# Reshaping a minibinder against RuvA

The surface this binder covers is a helical patch near the C-terminus of RuvA, a subunit of the Holliday junction branch migration complex, here from a Rhodothermaceae bacterium. It combines leucines, alanines and a threonine with acidic side chains and a glutamine.

Target sequence: MIEYIEGILSNKGPTHAVIDVQGIGYRVFIPMSTSDKLPETGKKVRLLTHHYTREDREQLFGFVSAGERAIFELFLSVSGIGPRIAIAALSTLSPEELVKYITLREPVMLQRINGVGRKTAERLVVDLFDRISELDLAQVDTSGATNARADALAALETLGVSRAKAEHLLRKVMRSHPEVNTAEEFLQLALGQ

Starting binder, 83 residues: SRRTFNLGMSLIQQIIQITRELLKNPNISGRLRRQLQNLLRRSIRLERNARGLTAQAFLMETLRHLVELAHRKAAMAEEAARQ

Predicted starting complex, target first:
Amino acid sequence: MIEYIEGILSNKGPTHAVIDVQGIGYRVFIPMSTSDKLPETGKKVRLLTHHYTREDREQLFGFVSAGERAIFELFLSVSGIGPRIAIAALSTLSPEELVKYITLREPVMLQRINGVGRKTAERLVVDLFDRISELDLAQVDTSGATNARADALAALETLGVSRAKAEHLLRKVMRSHPEVNTAEEFLQLALGQ
Amino acid sequence: SRRTFNLGMSLIQQIIQITRELLKNPNISGRLRRQLQNLLRRSIRLERNARGLTAQAFLMETLRHLVELAHRKAAMAEEAARQ
Repeated sequence: MIEYIEGILSNKGPTHAVIDVQGIGYRVFIPMSTSDKLPETGKKVRLLTHHYTREDREQLFGFVSAGERAIFELFLSVSGIGPRIAIAALSTLSPEELVKYITLREPVMLQRINGVGRKTAERLVVDLFDRISELDLAQVDTSGATNARADALAALETLGVSRAKAEHLLRKVMRSHPEVNTAEEFLQLALGQ
Repeated sequence: SRRTFNLGMSLIQQIIQITRELLKNPNISGRLRRQLQNLLRRSIRLERNARGLTAQAFLMETLRHLVELAHRKAAMAEEAARQ
């Protein structure tokens, strides 16, 4: 399984990027939100990936953040939802909007997504309601660099806090203090509970 | 505040203890050993100089040391997995 691809961006478009890794060009399919954040061609880039395999095709999908990849993978888990609709979702709505509309049970808002009609929107809400609220969208990690929430989680585990409790504490902090973006602030708030 | 200072002191003492325990591992690379030794030295200095800082500044600096410790611990796991 390919976790990420890092190399020189040799070509880009609204729906794909080609990343040159030591002379091998990998075509990576991307949502518009990732396309908008790509650097100029010729620059170094790193994308988190999902390797999609069927009997007659293989596709590599790429994302600037772990949150986007997590939403893509959640959408794929819903019966009748393939990569085309999952990419369209991330190209049409932000990760935060997708979480919001599913959590608030607003299927009409999901119909803005190309290929998502009333029945599909209702299925998305029903199937994803419980799972999508558990996603941590507060942090953006696009190149394997350390992010504030991941650093705070690792720090809590270093202190002997169980992973389950640490995730609970950090989720609580993120909900009550959405402006926090450093590991130290996450930790200060989590440990002050 | 007193609660903030006490939290910082408890954490810096834990950081020192954990770092000393990690340094007992003979299999860490020389580079990682030097990084942990440097962190230990700076943590002891921070503990000693805690009263020269506001409680908030001491806590925030202690938390920076904790994050660094977590990074070094992750690097140890990566080195061990490669062997």

All structures and outcomes here are computed, not measured, with effects judged by comparing modelled interfaces.

The binder's first helix lays Leu11, Gln14 and Ile18 across the target's Thr158, Leu159 and Leu191. Its third helix supplies the remaining steady contacts, including hydrogen bonds from Gln56 to target Gln188 and from His71 to target Asp151. Substitutions are always in the binder, and each trial is compared with the working design, the best so far.

## Trial 1: phenylalanine in place of Leu69

Predicted binding is much weaker. The ring rests against target Thr158, as leucine did, but binder Ile18 loses its contact with that threonine. The bulkier side chain may crowd a spot the two helices share.

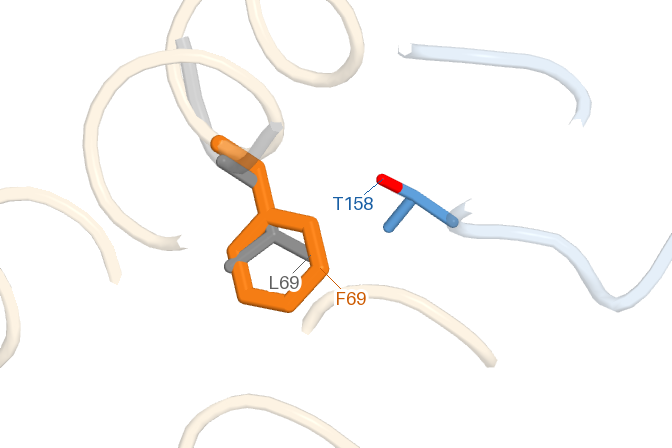
Phenylalanine in place of Leu69 beside target Thr158, with the old side chain gray, the new one orange and the target blue. Throughout, dashed lines are the polar contacts of just the one model drawn; the text goes by what most predictions agree on, which may be fewer bonds.

## Trial 2: asparagine in place of Leu11, valine of Ile18, phenylalanine of Leu59, glycine of Ala70

Predicted binding falls steeply, and the binder cannot be placed reliably. Leu11 had covered target Leu159 and Leu191, a greasy surface ill suited to asparagine. Glycine removes the methyl that met target Ala154 and Ala155. Either could contribute, as could the other two substitutions.

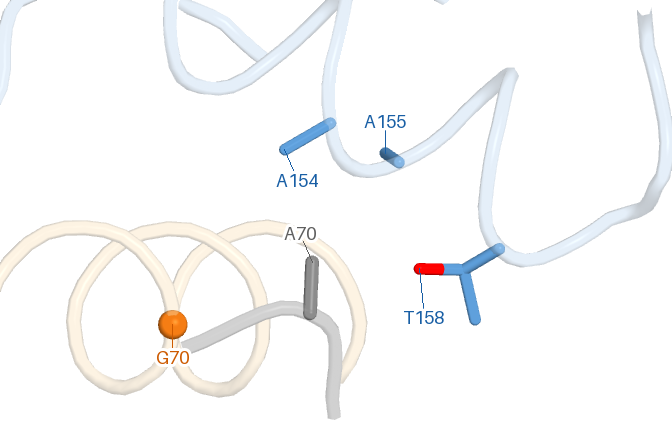
Glycine in place of Ala70, near target Ala154, Ala155 and Thr158.

## Trial 3: lysine in place of Gln14, valine of Leu59, asparagine of Leu66, threonine of Val67

This set leaves predicted binding far weaker, with no dependable binding arrangement. Leu66 had lain against target Ala155 and Leu159, and Val67 against Asp151. Making both polar may cost hydrophobic contact, though neither is tested alone.

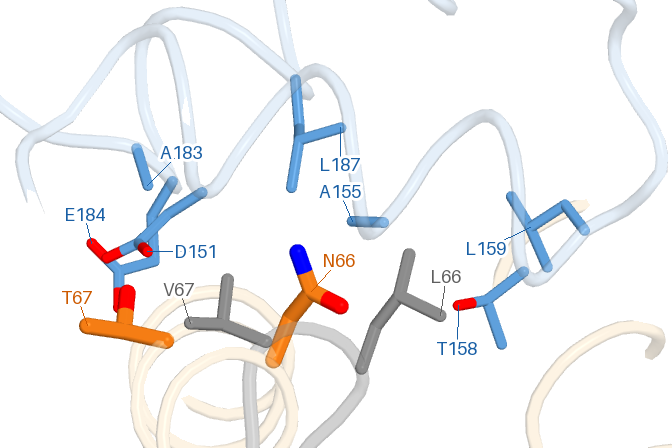
Threonine in place of Val67 and asparagine in place of Leu66, near target Asp151, Ala155 and Leu159.

## Trial 4: alanine in place of Gln14, phenylalanine of Leu63, valine of Leu66, tyrosine of Leu69

The model predicts much weaker binding and settles on no clear position. Leu63 had spanned target Glu184, Leu187 and Gln188. All three replaced leucines give way to other largely nonpolar shapes, suggesting that greasiness alone is insufficient.

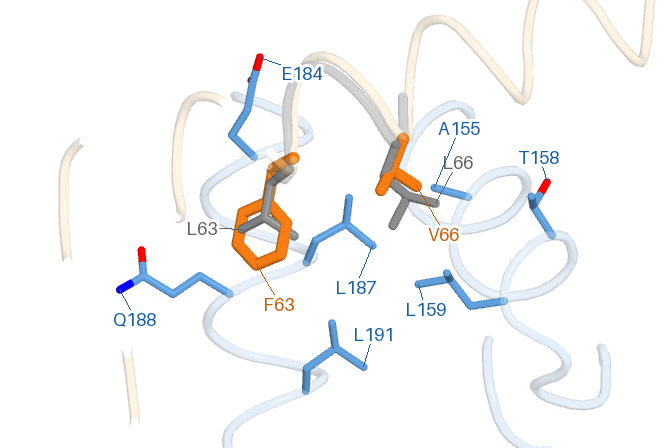
Phenylalanine in place of Leu63 and valine in place of Leu66, near target Leu159, Leu187 and Gln188.

## Trial 5: leucine in place of Gln14, glutamine of Met60, leucine of Ala70, phenylalanine of His71

Computed binding is far weaker, and the placement is uncertain. Phenylalanine cannot reproduce histidine's hydrogen bond to target Asp151, and leucine may be too large where Ala70 faced the target's alanines. These possibilities remain unseparated.

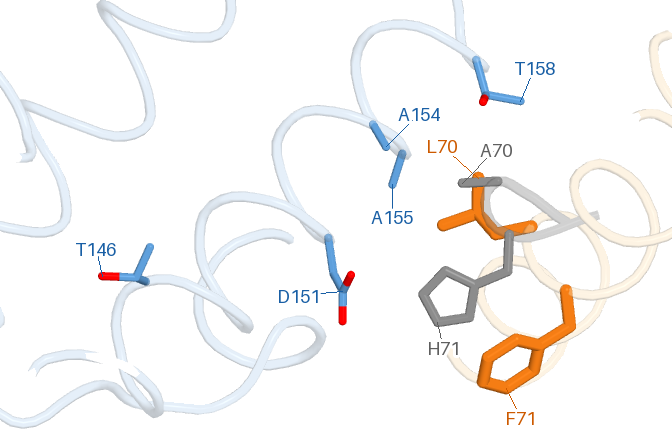
Leucine in place of Ala70 and phenylalanine in place of His71, near target Asp151, Ala154 and Ala155.

## Trial 6: isoleucine in place of Thr19

Predicted binding is stronger. Neither side chain touches the target consistently, yet binder Leu66 now also reaches target Thr158. Isoleucine may adjust how the binder's helices sit together. This variant becomes the working design.

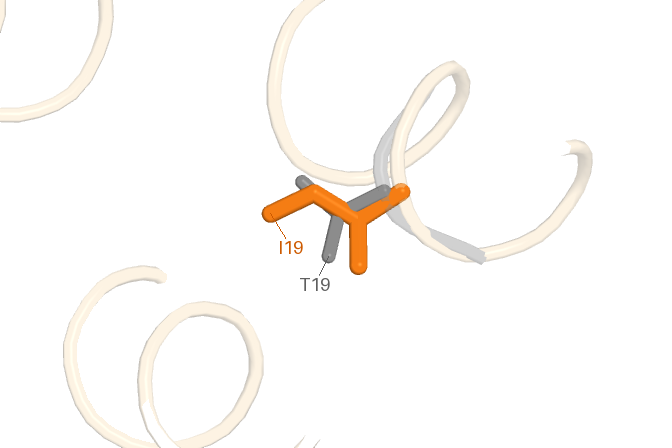
Isoleucine in place of Thr19, with no target residue close enough to draw.

## Trial 7: tryptophan in place of Leu66

This single substitution greatly weakens predicted binding and leaves the docking unresolved. Leucine had fitted against target Ala155, Thr158 and Leu159. The broad indole probably cannot occupy the same space, pointing to a need for a close fit.

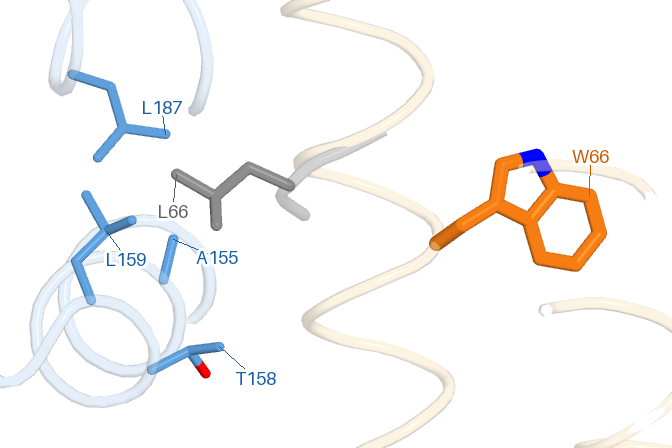
Tryptophan in place of Leu66, near target Ala155, Thr158, Leu159 and Leu187.

## Trial 8: tyrosine in place of Arg3, glutamate of both Met60 and Leu63, serine of Ala70

Binding is predicted to be much weaker. Glu63 keeps leucine's partners and adds a hydrogen bond to the backbone of target Gln188, while binder Leu66 gains target Leu187. However, Glu60 only grazes target Glu184, Ser70 loses target Ala155, and Tyr3 remains peripheral. New negative charges beside Glu184 may outweigh the added contacts.

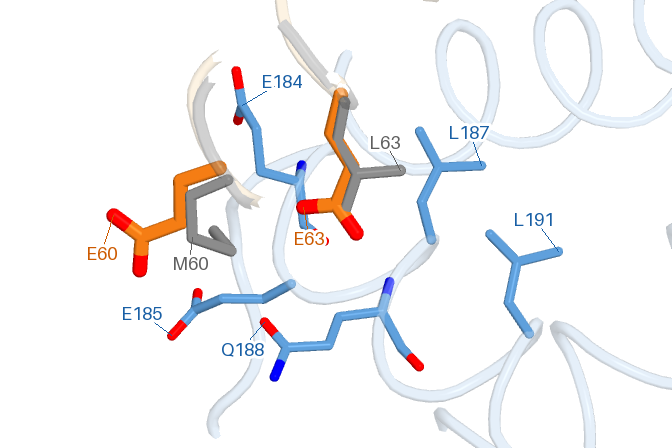
Glutamate in place of Leu63 and Met60, near target Glu184, Glu185 and Gln188.

## Trial 9: glutamate in place of Arg3, methionine of Leu7, valine of Ile15, isoleucine of Arg72

Predicted binding strengthens. The binder shifts, and Met7 settles against target Leu191, which Leu7 only brushed. The other three new residues make no lasting target contact. Methionine's flexible, nonpolar reach is a plausible explanation, but it is not isolated. All four substitutions join Ile19 in the working design.

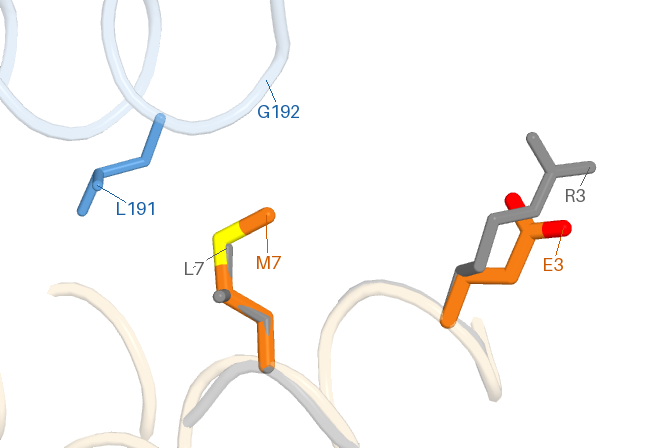
Methionine in place of Leu7 and glutamate in place of Arg3, near target Leu191 and Gly192.

## Trial 10: glutamine in place of Arg42, asparagine of Leu53, phenylalanine of Leu63, valine of Leu66

The result is far weaker predicted binding. Phe63 adds target Leu191, but the shorter Val66 misses Thr158. As the binder moves, its Gln14 gains a hydrogen bond to the backbone of target Leu159, while its Leu11 loses Leu191 and its Leu59 loses Gln188. Positions 42 and 53 stay off the interface. The new contacts apparently fail to repay those lost.

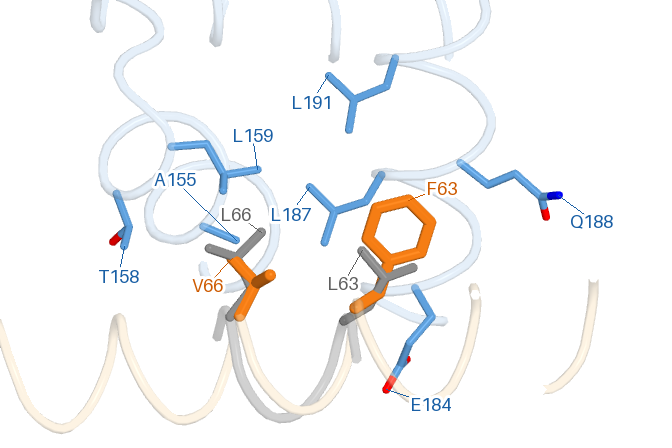
Phenylalanine in place of Leu63 and valine in place of Leu66, near target Thr158, Leu187 and Leu191.

## Trial 11: tyrosine in place of Ile18

Predicted binding weakens. Tyrosine still meets target Thr158, but the binder repositions, separating its Leu11 from target Leu191 and its Gln14 from Leu159. The larger ring may lever the first helix away.

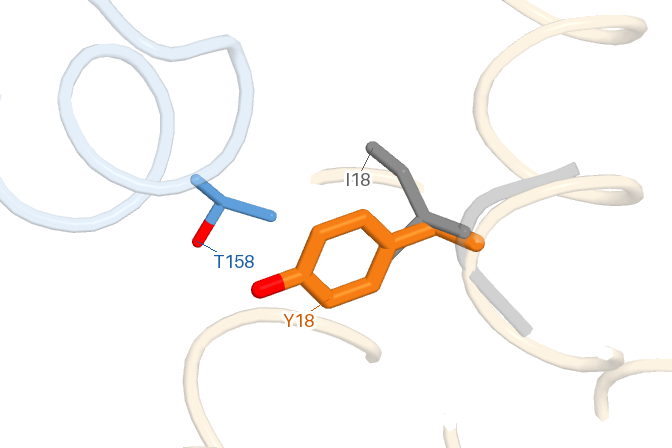
Tyrosine in place of Ile18, beside target Thr158.

## Trial 12: methionine in place of Gln35, asparagine of Arg42, arginine of Met60, methionine of Arg64

Here the model expects weaker binding. The binder shifts, with Met64 retaining contact with target Glu184 and Arg60 scarcely reaching it. Positions 35 and 42 have no steady target partner. Moving the positive charge one helical turn appears not to preserve the fit, although the cause is not isolated.

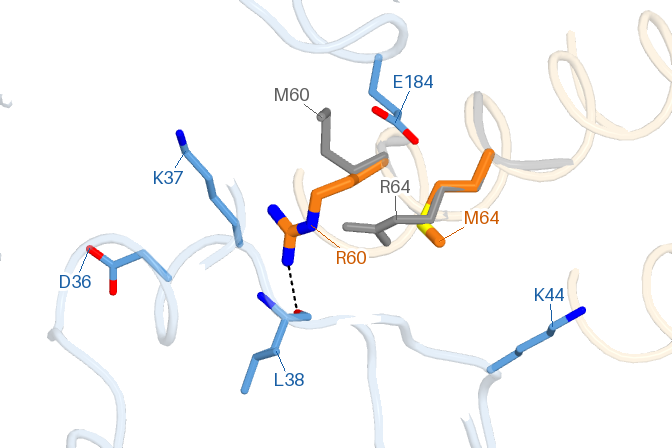
Arginine in place of Met60 and methionine in place of Arg64, with target Glu184, Asp36 and Lys37.

## Trial 13: proline in place of Arg34

Predicted binding is about the same, so the working design stands. This second-helix position has no steady target contact before or after. Proline often disturbs helices, but here the binder shifts without evident cost.

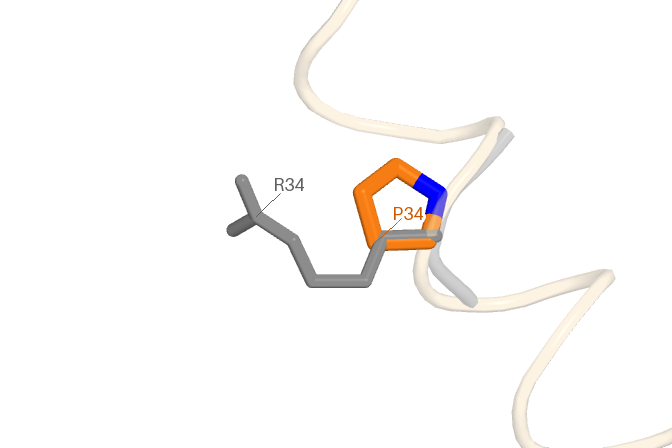
Proline in place of Arg34, with no target residue near enough to show.

## Trial 14: leucine in place of Gln14, phenylalanine of Arg45, serine of Arg51, lysine of Leu63

Modelled binding drops sharply, leaving no trustworthy complex. Gln14 had touched target Leu159, while both arginines lay off the interface. Lysine could complement target Glu184, but its charge may sit poorly beside Leu187.

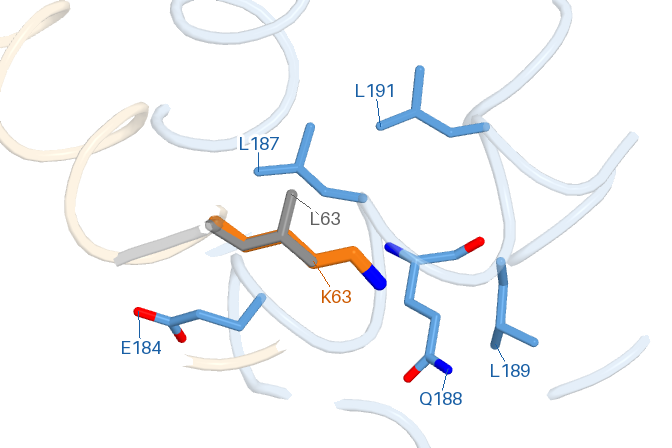
Lysine in place of Leu63, near target Glu184, Leu187 and Gln188.

## Trial 15: glutamate in place of Gln14, glutamine of Arg41, tyrosine of Arg51, glutamate of Leu66

Much weaker binding is predicted, with the binder's location in doubt. Gln14 and Leu66 both touched target Leu159, whereas the arginines had no regular partner. Burying carboxylates against that leucine would probably be costly.

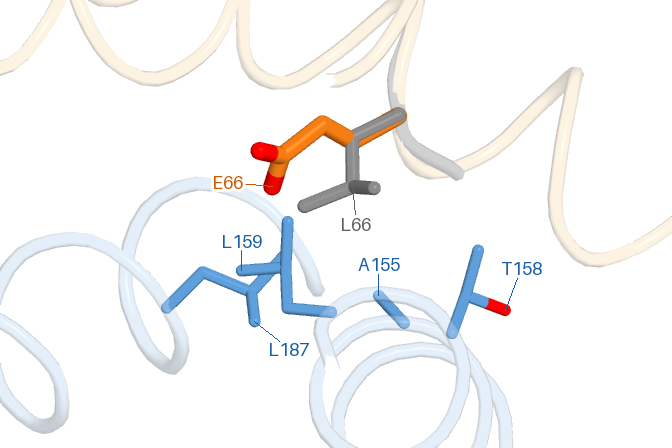
Glutamate in place of Leu66, near target Ala155, Thr158 and Leu159.

## Trial 16: methionine in place of Leu63

Predicted binding is weaker. Methionine keeps target Glu184 and Leu187 but trades Gln188 for Leu191. Since both side chains are nonpolar and similar in size, leucine's branched shape seems to matter.

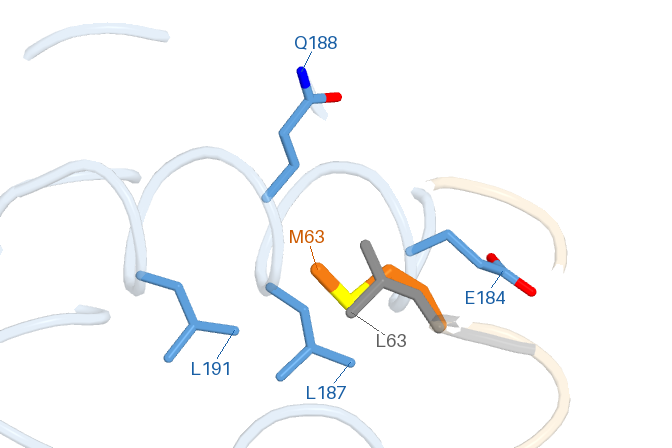
Methionine in place of Leu63, among target Glu184, Leu187, Gln188 and Leu191.

## Trial 17: valine in place of Arg31

Predicted binding hardly changes, and valine is not kept. Neither residue engages the target steadily, consistent with this second-helix charge contributing little.

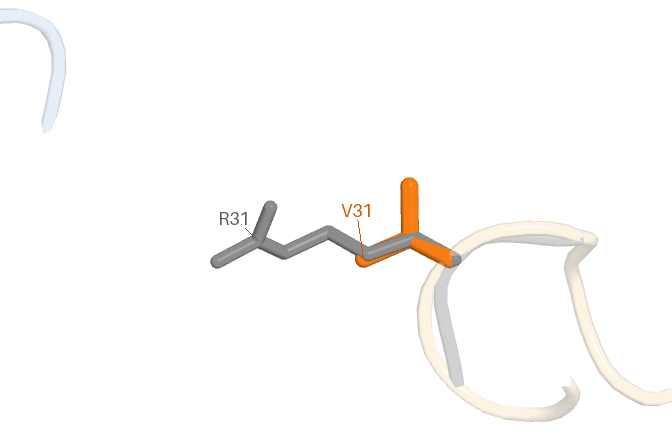
Valine in place of Arg31, with no target residue within drawing range.

## Trial 18: phenylalanine in place of Asn38, methionine of both Arg42 and Arg51, alanine of Gly52

Predicted binding becomes far weaker, and the binder shifts. None of these second-helix positions holds a steady target contact before or after, so the contacts do not explain the loss.

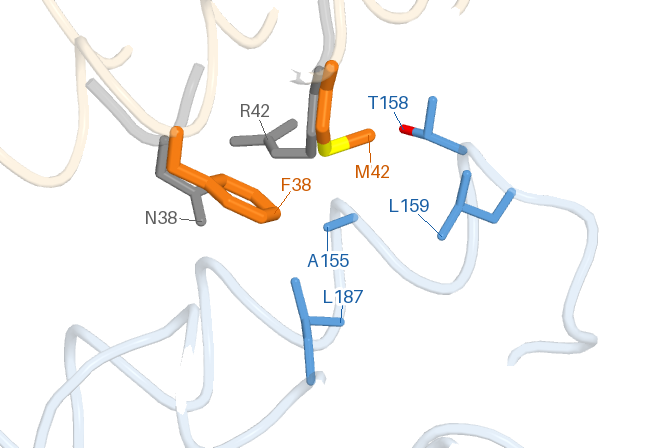
Phenylalanine in place of Asn38 and methionine in place of Arg42, with target Ala155, Thr158, Leu159 and Leu187.

## The final design

The best design comes from trial 9 and carries Glu3, Met7, Val15, Ile19 and Ile72. Its modelled interface is confident, and its predicted binding is much stronger than that of the starting binder.

Final sequence: SRETFNMGMSLIQQVIQIIRELLKNPNISGRLRRQLQNLLRRSIRLERNARGLTAQAFLMETLRHLVELAHIKAAMAEEAARQ

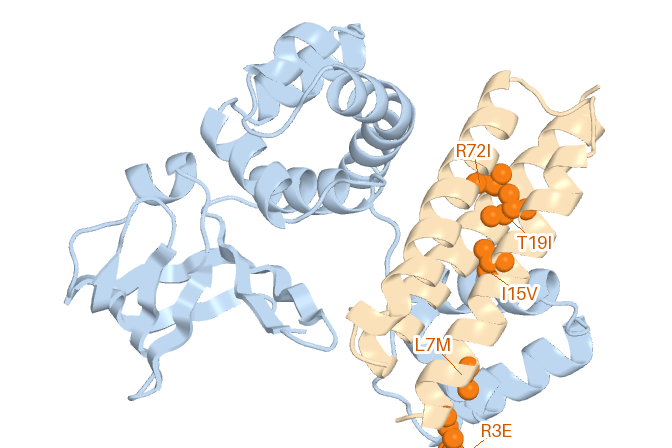
The whole final complex, with the target pale blue, the binder pale orange and the substituted side chains as orange spheres.

## What this target wants

The predictions favor closely fitted aliphatic side chains in the binder: Leu63 against target Glu184, Leu187 and Gln188, Leu66 against Ala155, Thr158 and Leu159, and Ile18 and Leu69 around Thr158. Single substitutions support each preference.

With less direct evidence, they favor nonpolar Met7 and Leu11 over target Leu191, Gln14 beside Leu159, and a small Ala70 opposite the target's alanines. The binder also retains Gln56 and Leu59 at target Gln188, Met60 and Arg64 at Glu184, and Val67 and His71 at Asp151, with Gln56 and His71 supplying hydrogen bonds.

The predictions argue against aromatic rings at binder positions 18, 66 and 69 and, more tentatively, polar or charged residues at 63 and 66. They favor preserving this central fit while refining its surroundings, as isoleucine at position 19 does without steadily touching the target.